Engineer: The target is the NIPSNAP domain-containing protein from Sulfobacillus thermosulfidooxidans.

Target sequence: MAYIWVRSAVMRPERVLDAMTWAKQVTAYVNTLSEHQMSALYPFTGNQRQILWTCRHESLESLEQWIVRVRDDAGYIRMVETAQPGTFIMEMDDNILRILD

Starting minibinder: MSDRRELLNASAHLPVGLGTLKATARLVREDGRRFLDITIRYRDADGRVTEREERIPAPKGASLKYVVAVAEEKARAALEELEAQ

Predicted complex (target, then binder):
């Protein structure tokens, strides 16, 4: 049974370029930490102040291990502390979707 | 200077008529202790939002599966409260 972790966020309108740059940078770095690949998505249609991240996992255990790996990574922590993403991204929300097959 | 770190989180969503109910459980470590921080958010059909928060102690070894189950239980309990009104 497979799952998709989804993080959605709202960009501050005056800081859209900063938010999109951050989304690309953090995604590229996180994708160096394991075989699980996260995608950063910007709506082609719909709410154009939104950014989404998605990552597929085969189990909740795999997802948990991945979350922990990223959260505890010193490089990730430094990126978050340096960028201060709360200054250009707000209303962050995480969801876990089960893939129907 | 409080030292708070989110370890895991999960949410459960339930439709309530034309509105939505969301429970989010966050497993946190704060000042050497572990808690589950829970936010219950209800958006009604008119788009009006109400929100409440609670904190309960976290059991040792709480996993993502457990945090998911807490979010689901809190959402279900909140739905029962709304339906009882």
């Amino acid at each position: 049974m497979a799952y998709i972790w989804v993080r959605s966020a709202v960009m501050r309108p005056e800081r859209v370029l900063d938010a999109m740059t951050w989304a690309k940078q953090v995604t590229a770095y996180v994708n160096t930490l394991s075989e699980h690949q996260m995608s950063a998505l910007y709506p082609f249609t719909g709410n154009q102040r939104q950014i989404l991240w998605t990552c597929r996992h085969e189990s909740l255990e795999s997802l948990e291990q991945w979350i922990v790996r990223v959260r505890d990574d010193a490089g990730y922590i430094r990126m978050v502390e340096t960028a201060q993403p709360g200054t250009f991204i707000m209303e962050m929300d995480d969801n876990i979707l089960r893939i129907l097959d | 200077m409080s030292d708070r770190r989110e370890l895991l989180n999960a949410s459960a969503h339930l439709p309530v008529g034309l509105g939505t109910l969301k429970a989010t459980a966050r497993l946190v470590r704060e000042d050497g202790r572990r808690f589950l921080d829970i936010t219950i958010r209800y958006r009604d059909a008119d788009g009006r939002v109400t929100e409440r928060e609670e904190r309960i102690p976290a059991p040792k070894g709480a996993s993502l599966k457990y945090v998911v189950a807490v979010a689901e239980e809190k959402a279900r309990a909140a739905l029962e409260e709304l339906e009882a009104q």

Analyst: Every structure and binding outcome here is computed, not measured.

Engineer: Is the binder's Leu8 to Phe variant predicted to bind more strongly?

Analyst: Yes, and it becomes the working design. Leu8, on the binder's first strand, rests against Glu64 and Ile67 of a target helix. Phe keeps those contacts and reaches Val68, so the larger ring probably covers this hydrophobic patch better. Next door, binder Asn9 trades its hydrogen bond to the target's Asp94 side chain for bonds to the backbone of Met92 and Asp94.

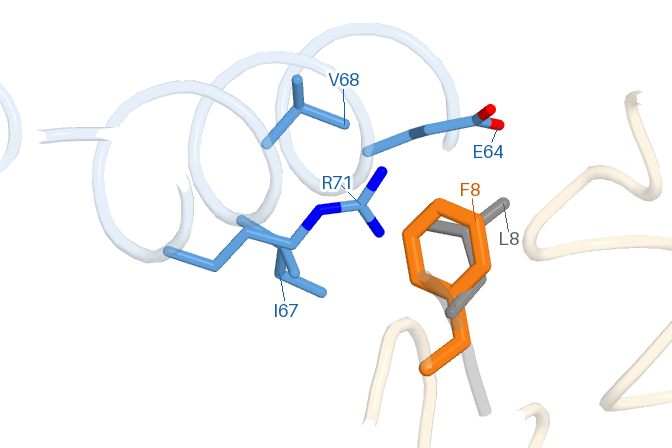
Leu8 to Phe beside target Glu64, Ile67, Val68 and Arg71, with the old side chain gray, the new one orange and target residues blue. Only one of the repeated predictions is pictured each time, with dashes for its possible hydrogen bonds; a bond that most other predictions lack is treated as absent in the text.

Engineer: Do the binder mutations Arg5 to Leu and Ala10 to Val undermine the working design?

Analyst: Yes, severely, in the prediction, and no reliable complex emerges. Both sit on the first strand. Arg5 forms a salt bridge with target Asp72 and a hydrogen bond to the Arg71 backbone, which a leucine side chain cannot do. Ala10 only grazes target Asp94. Either mutation could be responsible, and neither is kept.

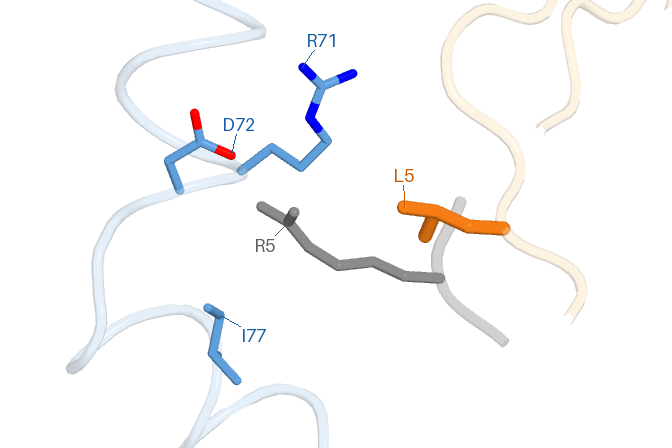
Arg5 to Leu near target Arg71, Asp72 and Ile77.

Engineer: Imagine changing only binder Ser11 to Thr. How would affinity compare?

Analyst: Predicted affinity is higher, so Thr11 stays. Both residues hydrogen-bond to the backbone of target Asp94, pairing strand with strand. Threonine's branched side chain favors strand geometry and may steady that pairing. Binder Thr24 also gains a hydrogen bond to target Asp93, while binder Arg34 comes near the like-charged target Arg71.

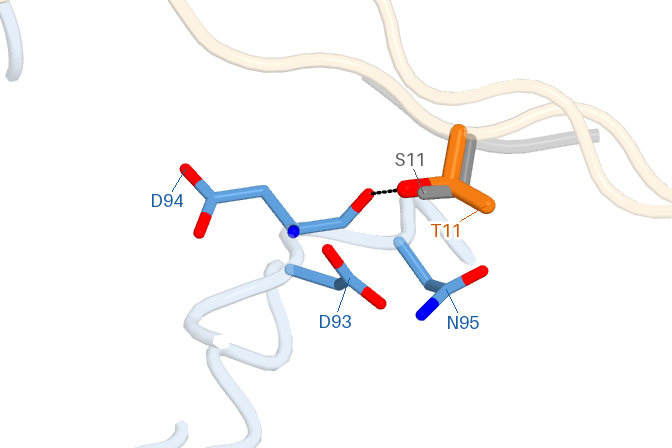
Ser11 to Thr alongside target Asp93, Asp94 and Asn95.

Engineer: Would ordering Arg26 to Phe give me a better binder?

Analyst: No, a much worse one is predicted, without a credible binding mode, so Arg26 stays. From the binder's second strand, it bonds to the target's Met92 backbone and pairs with Asp93. A bulky nonpolar ring may suit that polar, acidic edge poorly.

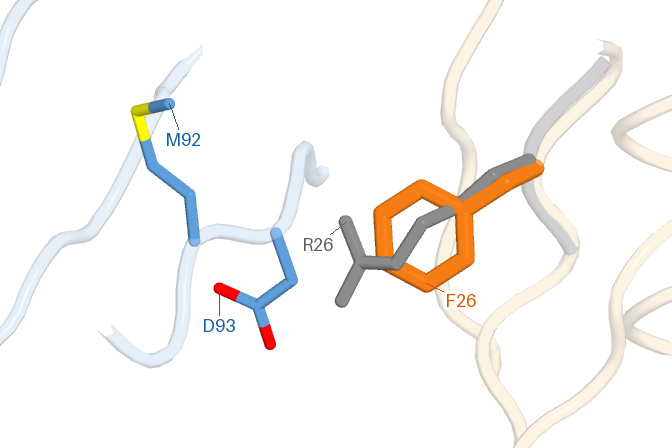
Arg26 to Phe beside target Met92 and Asp93.

Engineer: Is the binder with Phe8 to Leu and His13 to Ser expected to bind more strongly?

Analyst: No, far more weakly, and both are dropped. Leu8 gives up target Val68, and Ser13 loses the first-strand hydrogen bond from His13 to target Asn95. Binder Asn9 also loses its bond to the target's Met92 backbone. Undoing the earlier gain at position 8 probably contributes, though Ser13 may too.

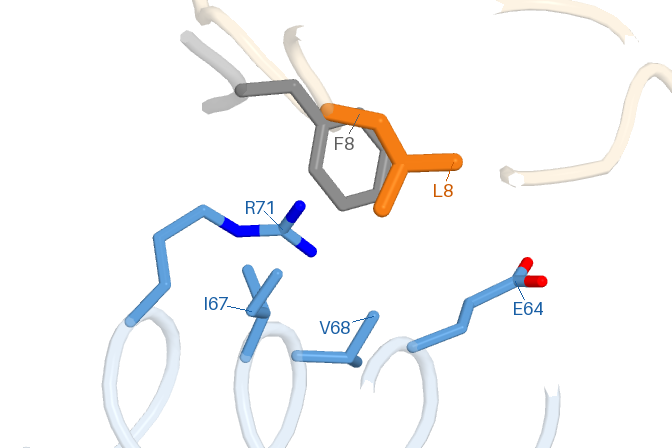
Phe8 to Leu against target Glu64, Ile67, Val68 and Arg71.

Engineer: Do Asp3 to Asn and Glu6 to Met undercut what the binder does well?

Analyst: No, they are predicted to build on it, and both join the working design. Glu6, on the first strand, pairs with target Arg7 but lies near the negative Asp94. Met6 gives up both the attraction and the repulsion and nestles against target Met92. Loop position 3 makes no lasting contact either way. Met6 is the more visible explanation, but the pair shares the credit.

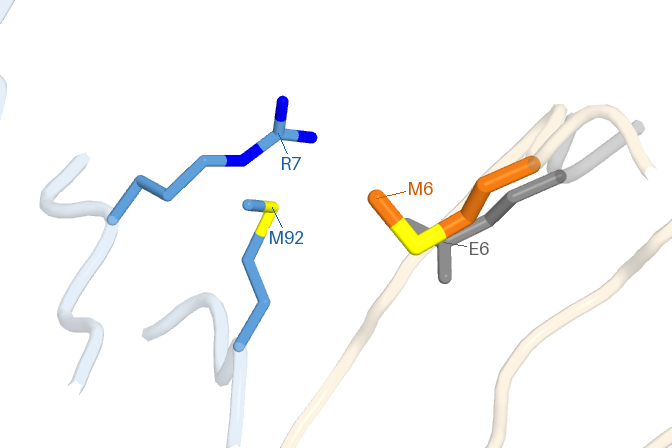
Glu6 to Met near target Arg7 and Met92.

Engineer: Suppose the binder takes Lys60 to Glu and Ser63 to Arg. What happens to affinity?

Analyst: It is predicted to be roughly unchanged, so neither is adopted. Both are loop positions, and 60 stays clear of the target. Ser63 only brushes target Glu64, whereas Arg63 lies against it and forms a salt bridge. Binder Leu64 loses its backbone hydrogen bond to that glutamate, perhaps offsetting the gain.

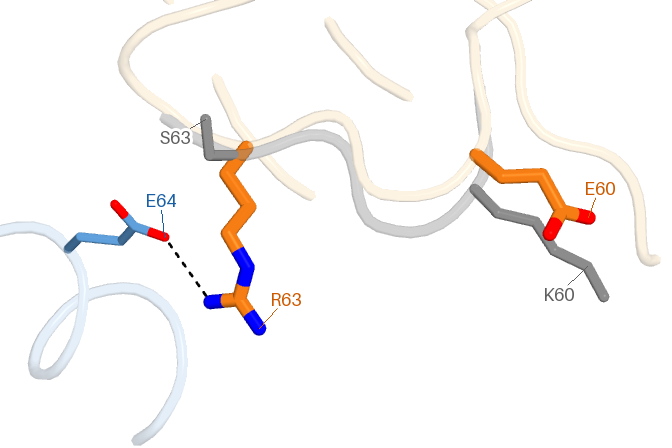
Ser63 to Arg and Lys60 to Glu, with target Glu64.

Engineer: Would Phe8 to Leu, Ser63 to Asp and Glu83 to Arg make a better binder?

Analyst: No, the prediction is far worse, with no dependable placement, and all are discarded. Phe8 by now also touches target Arg71, and leucine offers less surface. Asp63 would put a negative charge near target Glu64. Glu83, in the binder's helix, has no regular target contact. This step cannot apportion the blame.

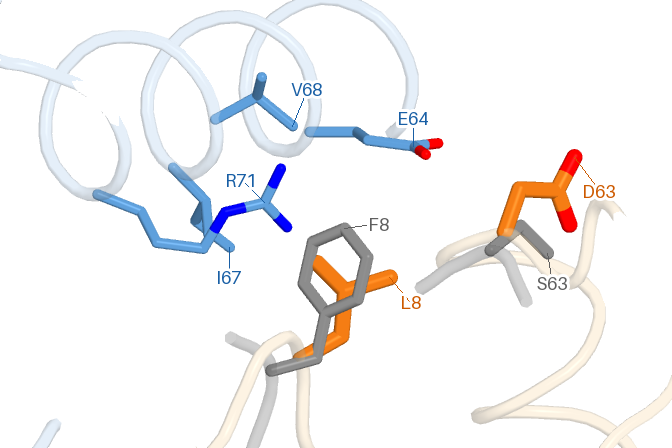
Phe8 to Leu and Ser63 to Asp, with target Glu64, Ile67, Val68 and Arg71.

Engineer: Is the binder with Asn9 to Lys and Ser63 to Asn predicted to hold on more tightly?

Analyst: No, much less tightly, so neither stays. Lys9 keeps the bond to the target's Met92 backbone but loses the one to Asp94 and the packing on Asp93. Binder Thr11 and His13 gain contacts along that strand while Thr24 and Arg26 lose some. Asn63, like serine, hardly meets target Glu64. The mutations are not separated, but a compact amide at 9 seems to fit better than a long positive side chain, despite the acidic surroundings.

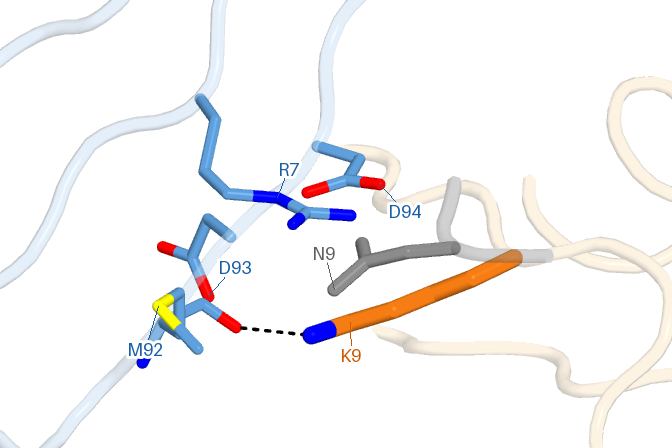
Asn9 to Lys among target Arg7, Met92, Asp93 and Asp94.

Engineer: Does Ser63 to Arg alone set the binder back?

Analyst: No, it keeps pace in the prediction, and the working design is unchanged. Again the salt bridge to target Glu64 appears and binder Leu64 loses its backbone bond there. An added salt bridge need not be a net gain.

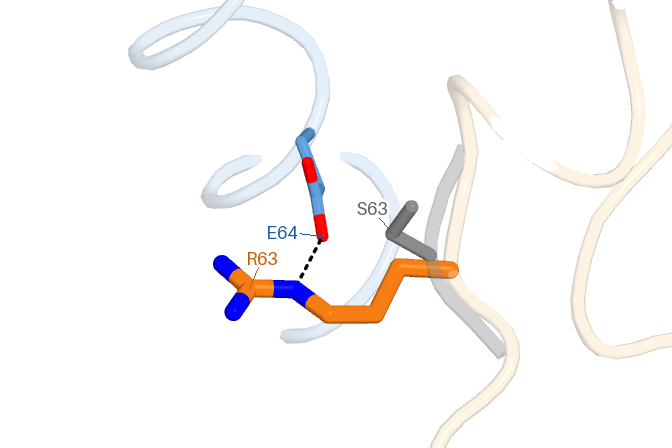
Ser63 to Arg beside target Glu64.

Engineer: Picture the binder with only Phe8 to Leu. How does affinity compare?

Analyst: It is expected to be far lower, with no trustworthy complex, so Phe8 remains. This step isolates the mutation. The ring's spread across target Glu64, Ile67, Val68 and Arg71 appears central, although the starting design does dock with leucine.

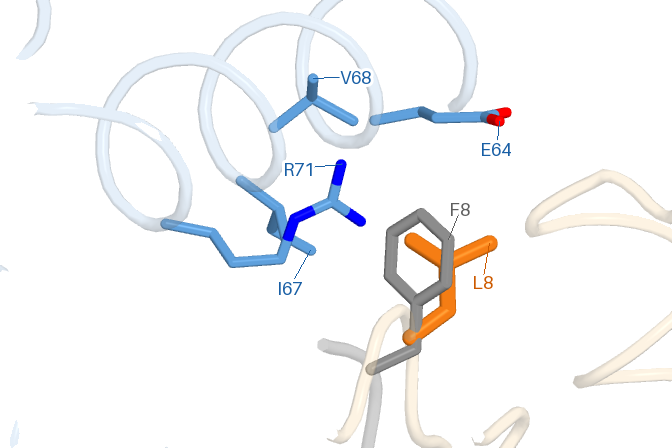
Phe8 to Leu facing target Glu64, Ile67, Val68 and Arg71.

Engineer: Would ordering Arg34 to Trp get me a better binder?

Analyst: No, a far worse one by prediction, lacking a convincing pose, so it is set aside. Arg34, on the binder's third strand, merely sits near the like-charged target Arg71. Removing that repulsion sounds helpful, and the contacts do not explain the result.

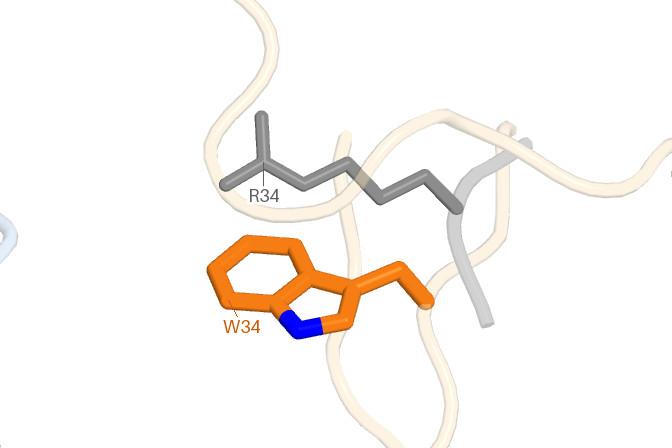
Arg34 to Trp, with no target residue close enough to be drawn.

Engineer: Is the binder's Leu64 to Ile variant predicted to bind more strongly?

Analyst: No, far more weakly, with no reliable docking, and Leu64 stays. From the binder's helix, it packs against target Leu63, Glu64 and Ile96, and its backbone bonds to Glu64. Isoleucine is equally large and hydrophobic but branches nearer the backbone, which suggests that shape matters here.

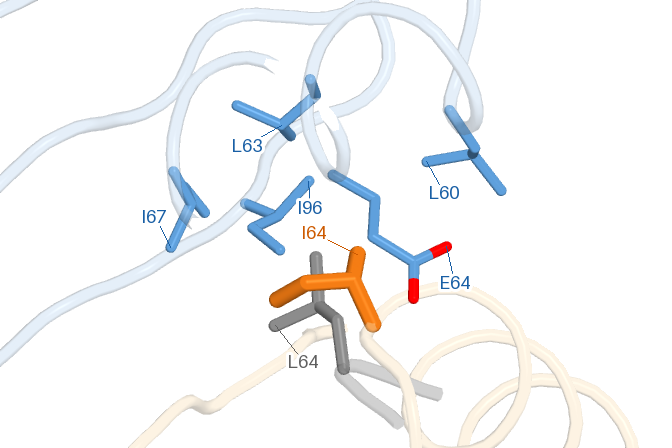
Leu64 to Ile among target Leu60, Leu63, Glu64, Ile67 and Ile96.

Engineer: Do the binder mutations His13 to Val, Arg26 to Tyr and Leu64 to Met undermine the working design?

Analyst: Yes, heavily; the prediction finds no firm arrangement, and none is kept. Valine cannot make histidine's hydrogen bond to target Asn95, tyrosine brings another ring toward target Asp93, and methionine reshapes the hydrophobic contact at 64. Any could contribute.

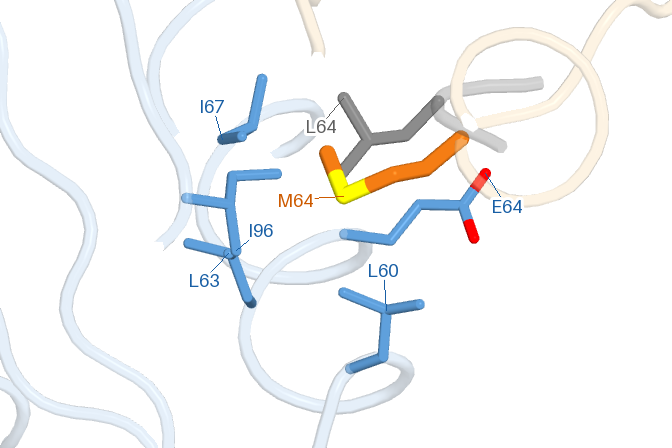
Leu64 to Met near target Leu60, Leu63, Glu64, Ile67 and Ile96.

Engineer: Imagine the binder with Phe8 to Met, Arg41 to Lys and Leu64 to His. Where does affinity land?

Analyst: Far lower in the model, with the pose uncertain, so all are dropped. Met8 removes the ring, and His64 brings polarity to a largely hydrophobic site. Lys41 keeps the charge of third-strand Arg41, which pairs with target Glu91, but has less reach. Their effects cannot be separated.

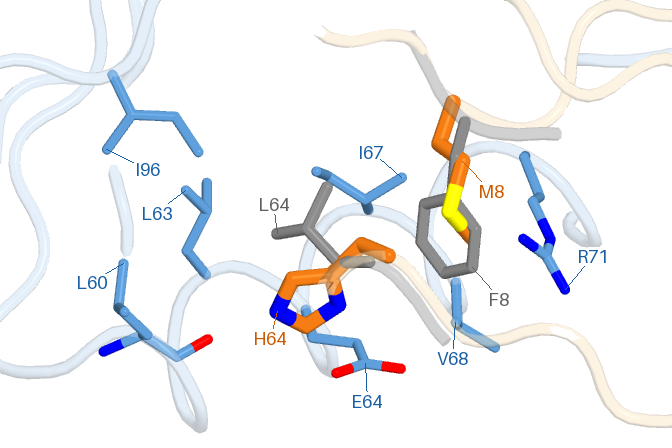
Leu64 to His and Phe8 to Met, laid onto the earlier design's pose, with target Leu63, Glu64, Ile67, Val68 and Ile96.

Engineer: Would Leu7 to Tyr, Phe8 to Glu and Thr11 to Lys give me a better binder?

Analyst: No, a much poorer one is predicted, with no settled complex, and none carries forward. Leu7 lies against target Arg71 and bonds to it through the backbone. Tyrosine adds bulk there, Glu8 puts charge against the target's hydrophobic patch near Glu64, and Lys11 replaces a good strand former opposite target Asp94. Each is a plausible cause.

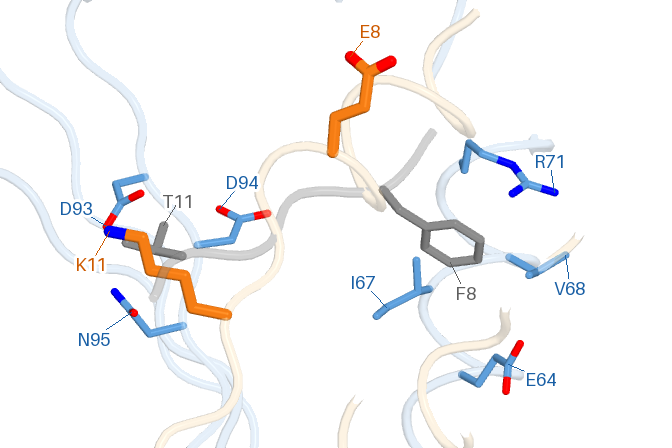
Thr11 to Lys and Phe8 to Glu, with target Glu64, Ile67, Val68, Asp93 and Asp94.

Engineer: Is the binder with Arg29 to Glu, Arg34 to Trp and Ser63 to Arg predicted to bind more strongly?

Analyst: Yes, and all three enter the working design. Arg63 forms its salt bridge to target Glu64, this time without costing binder Leu64 its backbone bond. Trp34 removes a positive charge near target Arg71 and only skims it. Second-strand position 29 has no stable target contact before or after. Alone, Arg63 is neutral and Trp34 very harmful in the predictions, so the gain seems to depend on the combination, for reasons the contacts leave unclear.

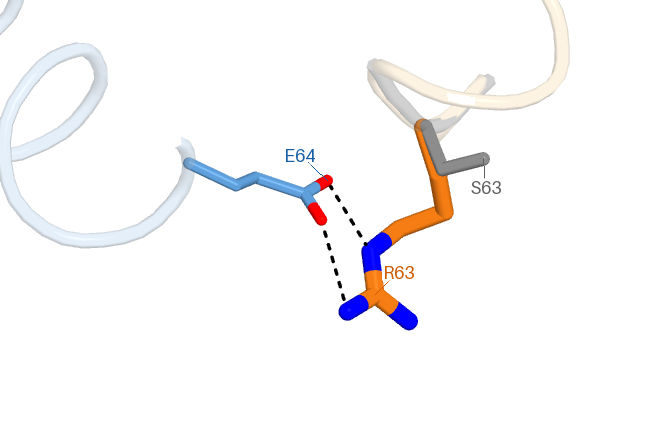
Ser63 to Arg next to target Glu64.

Engineer: Do Asn3 to Leu, Ala10 to Ser and Arg26 to Phe undermine this binder?

Analyst: Yes, predicted binding is weaker, and they are left out. Positions 3 and 10 still only graze target Glu81 and Asp94, respectively. Phe26 loses arginine's links to target Met92 and Asp93, retaining just a faint touch on Met92. Its earlier showing makes it a suspect, though it is not isolated here.

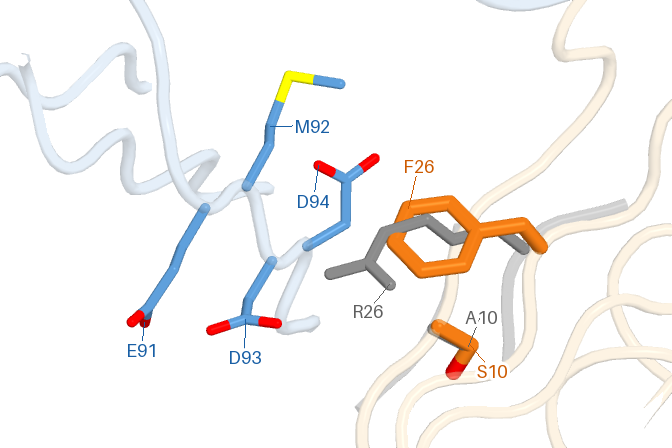
Arg26 to Phe and Ala10 to Ser, with target Glu91, Met92, Asp93 and Asp94.

Engineer: Consider the binder with only Arg26 to Asn. How would affinity compare?

Analyst: It is predicted to be comparable, and Arg26 is retained. Asn26 makes no lasting target contact, while binder Lys22 gains a salt bridge to target Glu91 and Thr11 replaces Thr24 in packing on target Asp93. Arginine's bonds therefore look dispensable here, and the trouble with phenylalanine may be the ring itself.

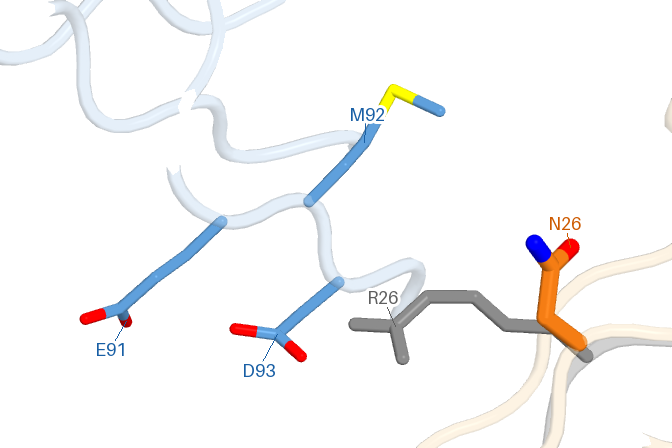
Arg26 to Asn near target Glu91, Met92 and Asp93.

Engineer: Which design is best overall?

Analyst: The one carrying Asp3 to Asn, Glu6 to Met, Leu8 to Phe, Ser11 to Thr, Arg29 to Glu, Arg34 to Trp and Ser63 to Arg. It is predicted to bind far better than the start, with a confidently modelled interface.

Final sequence: MSNRRMLFNATAHLPVGLGTLKATARLVEEDGRWFLDITIRYRDADGRVTEREERIPAPKGARLKYVVAVAEEKARAALEELEAQ

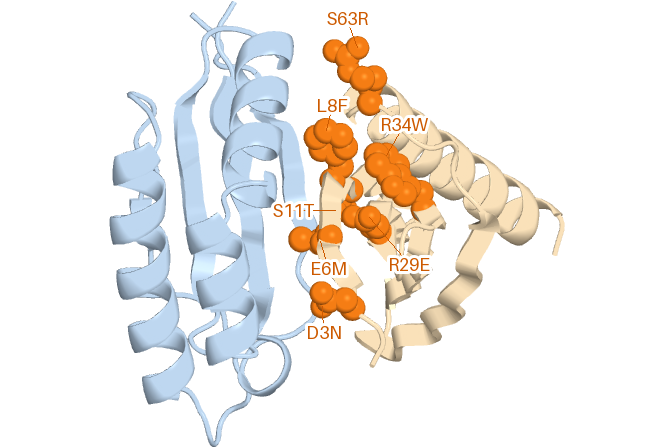
The final complex, with the target pale blue, the binder pale orange and side chains that differ from the start as orange spheres.

Engineer: What does this target want from a binder?

Analyst: The predictions favor a first strand that engages both the target's helix and its strand around Asp94. On the helix side, they favor binder Phe8 over target Ile67 and Val68, and binder Leu64 against target Leu63. Binder Arg5 and Leu7 hold target Asp72 and Arg71, though neither is tested alone.

Along the target's strand, they favor compact hydrogen bonders, binder Asn9 and Thr11, with hydrophobic Met6 on target Met92. Binder Lys22, Thr24, Arg26 and Arg41 meet the acidic Asp93 and Glu91 of the target, although asparagine also serves at 26. Trp34 and Arg63 help only as a set with Glu29.

The predictions argue against shrinking Phe8, reshaping Leu64, putting an aromatic ring at 26 or, less certainly, lengthening Asn9 to lysine.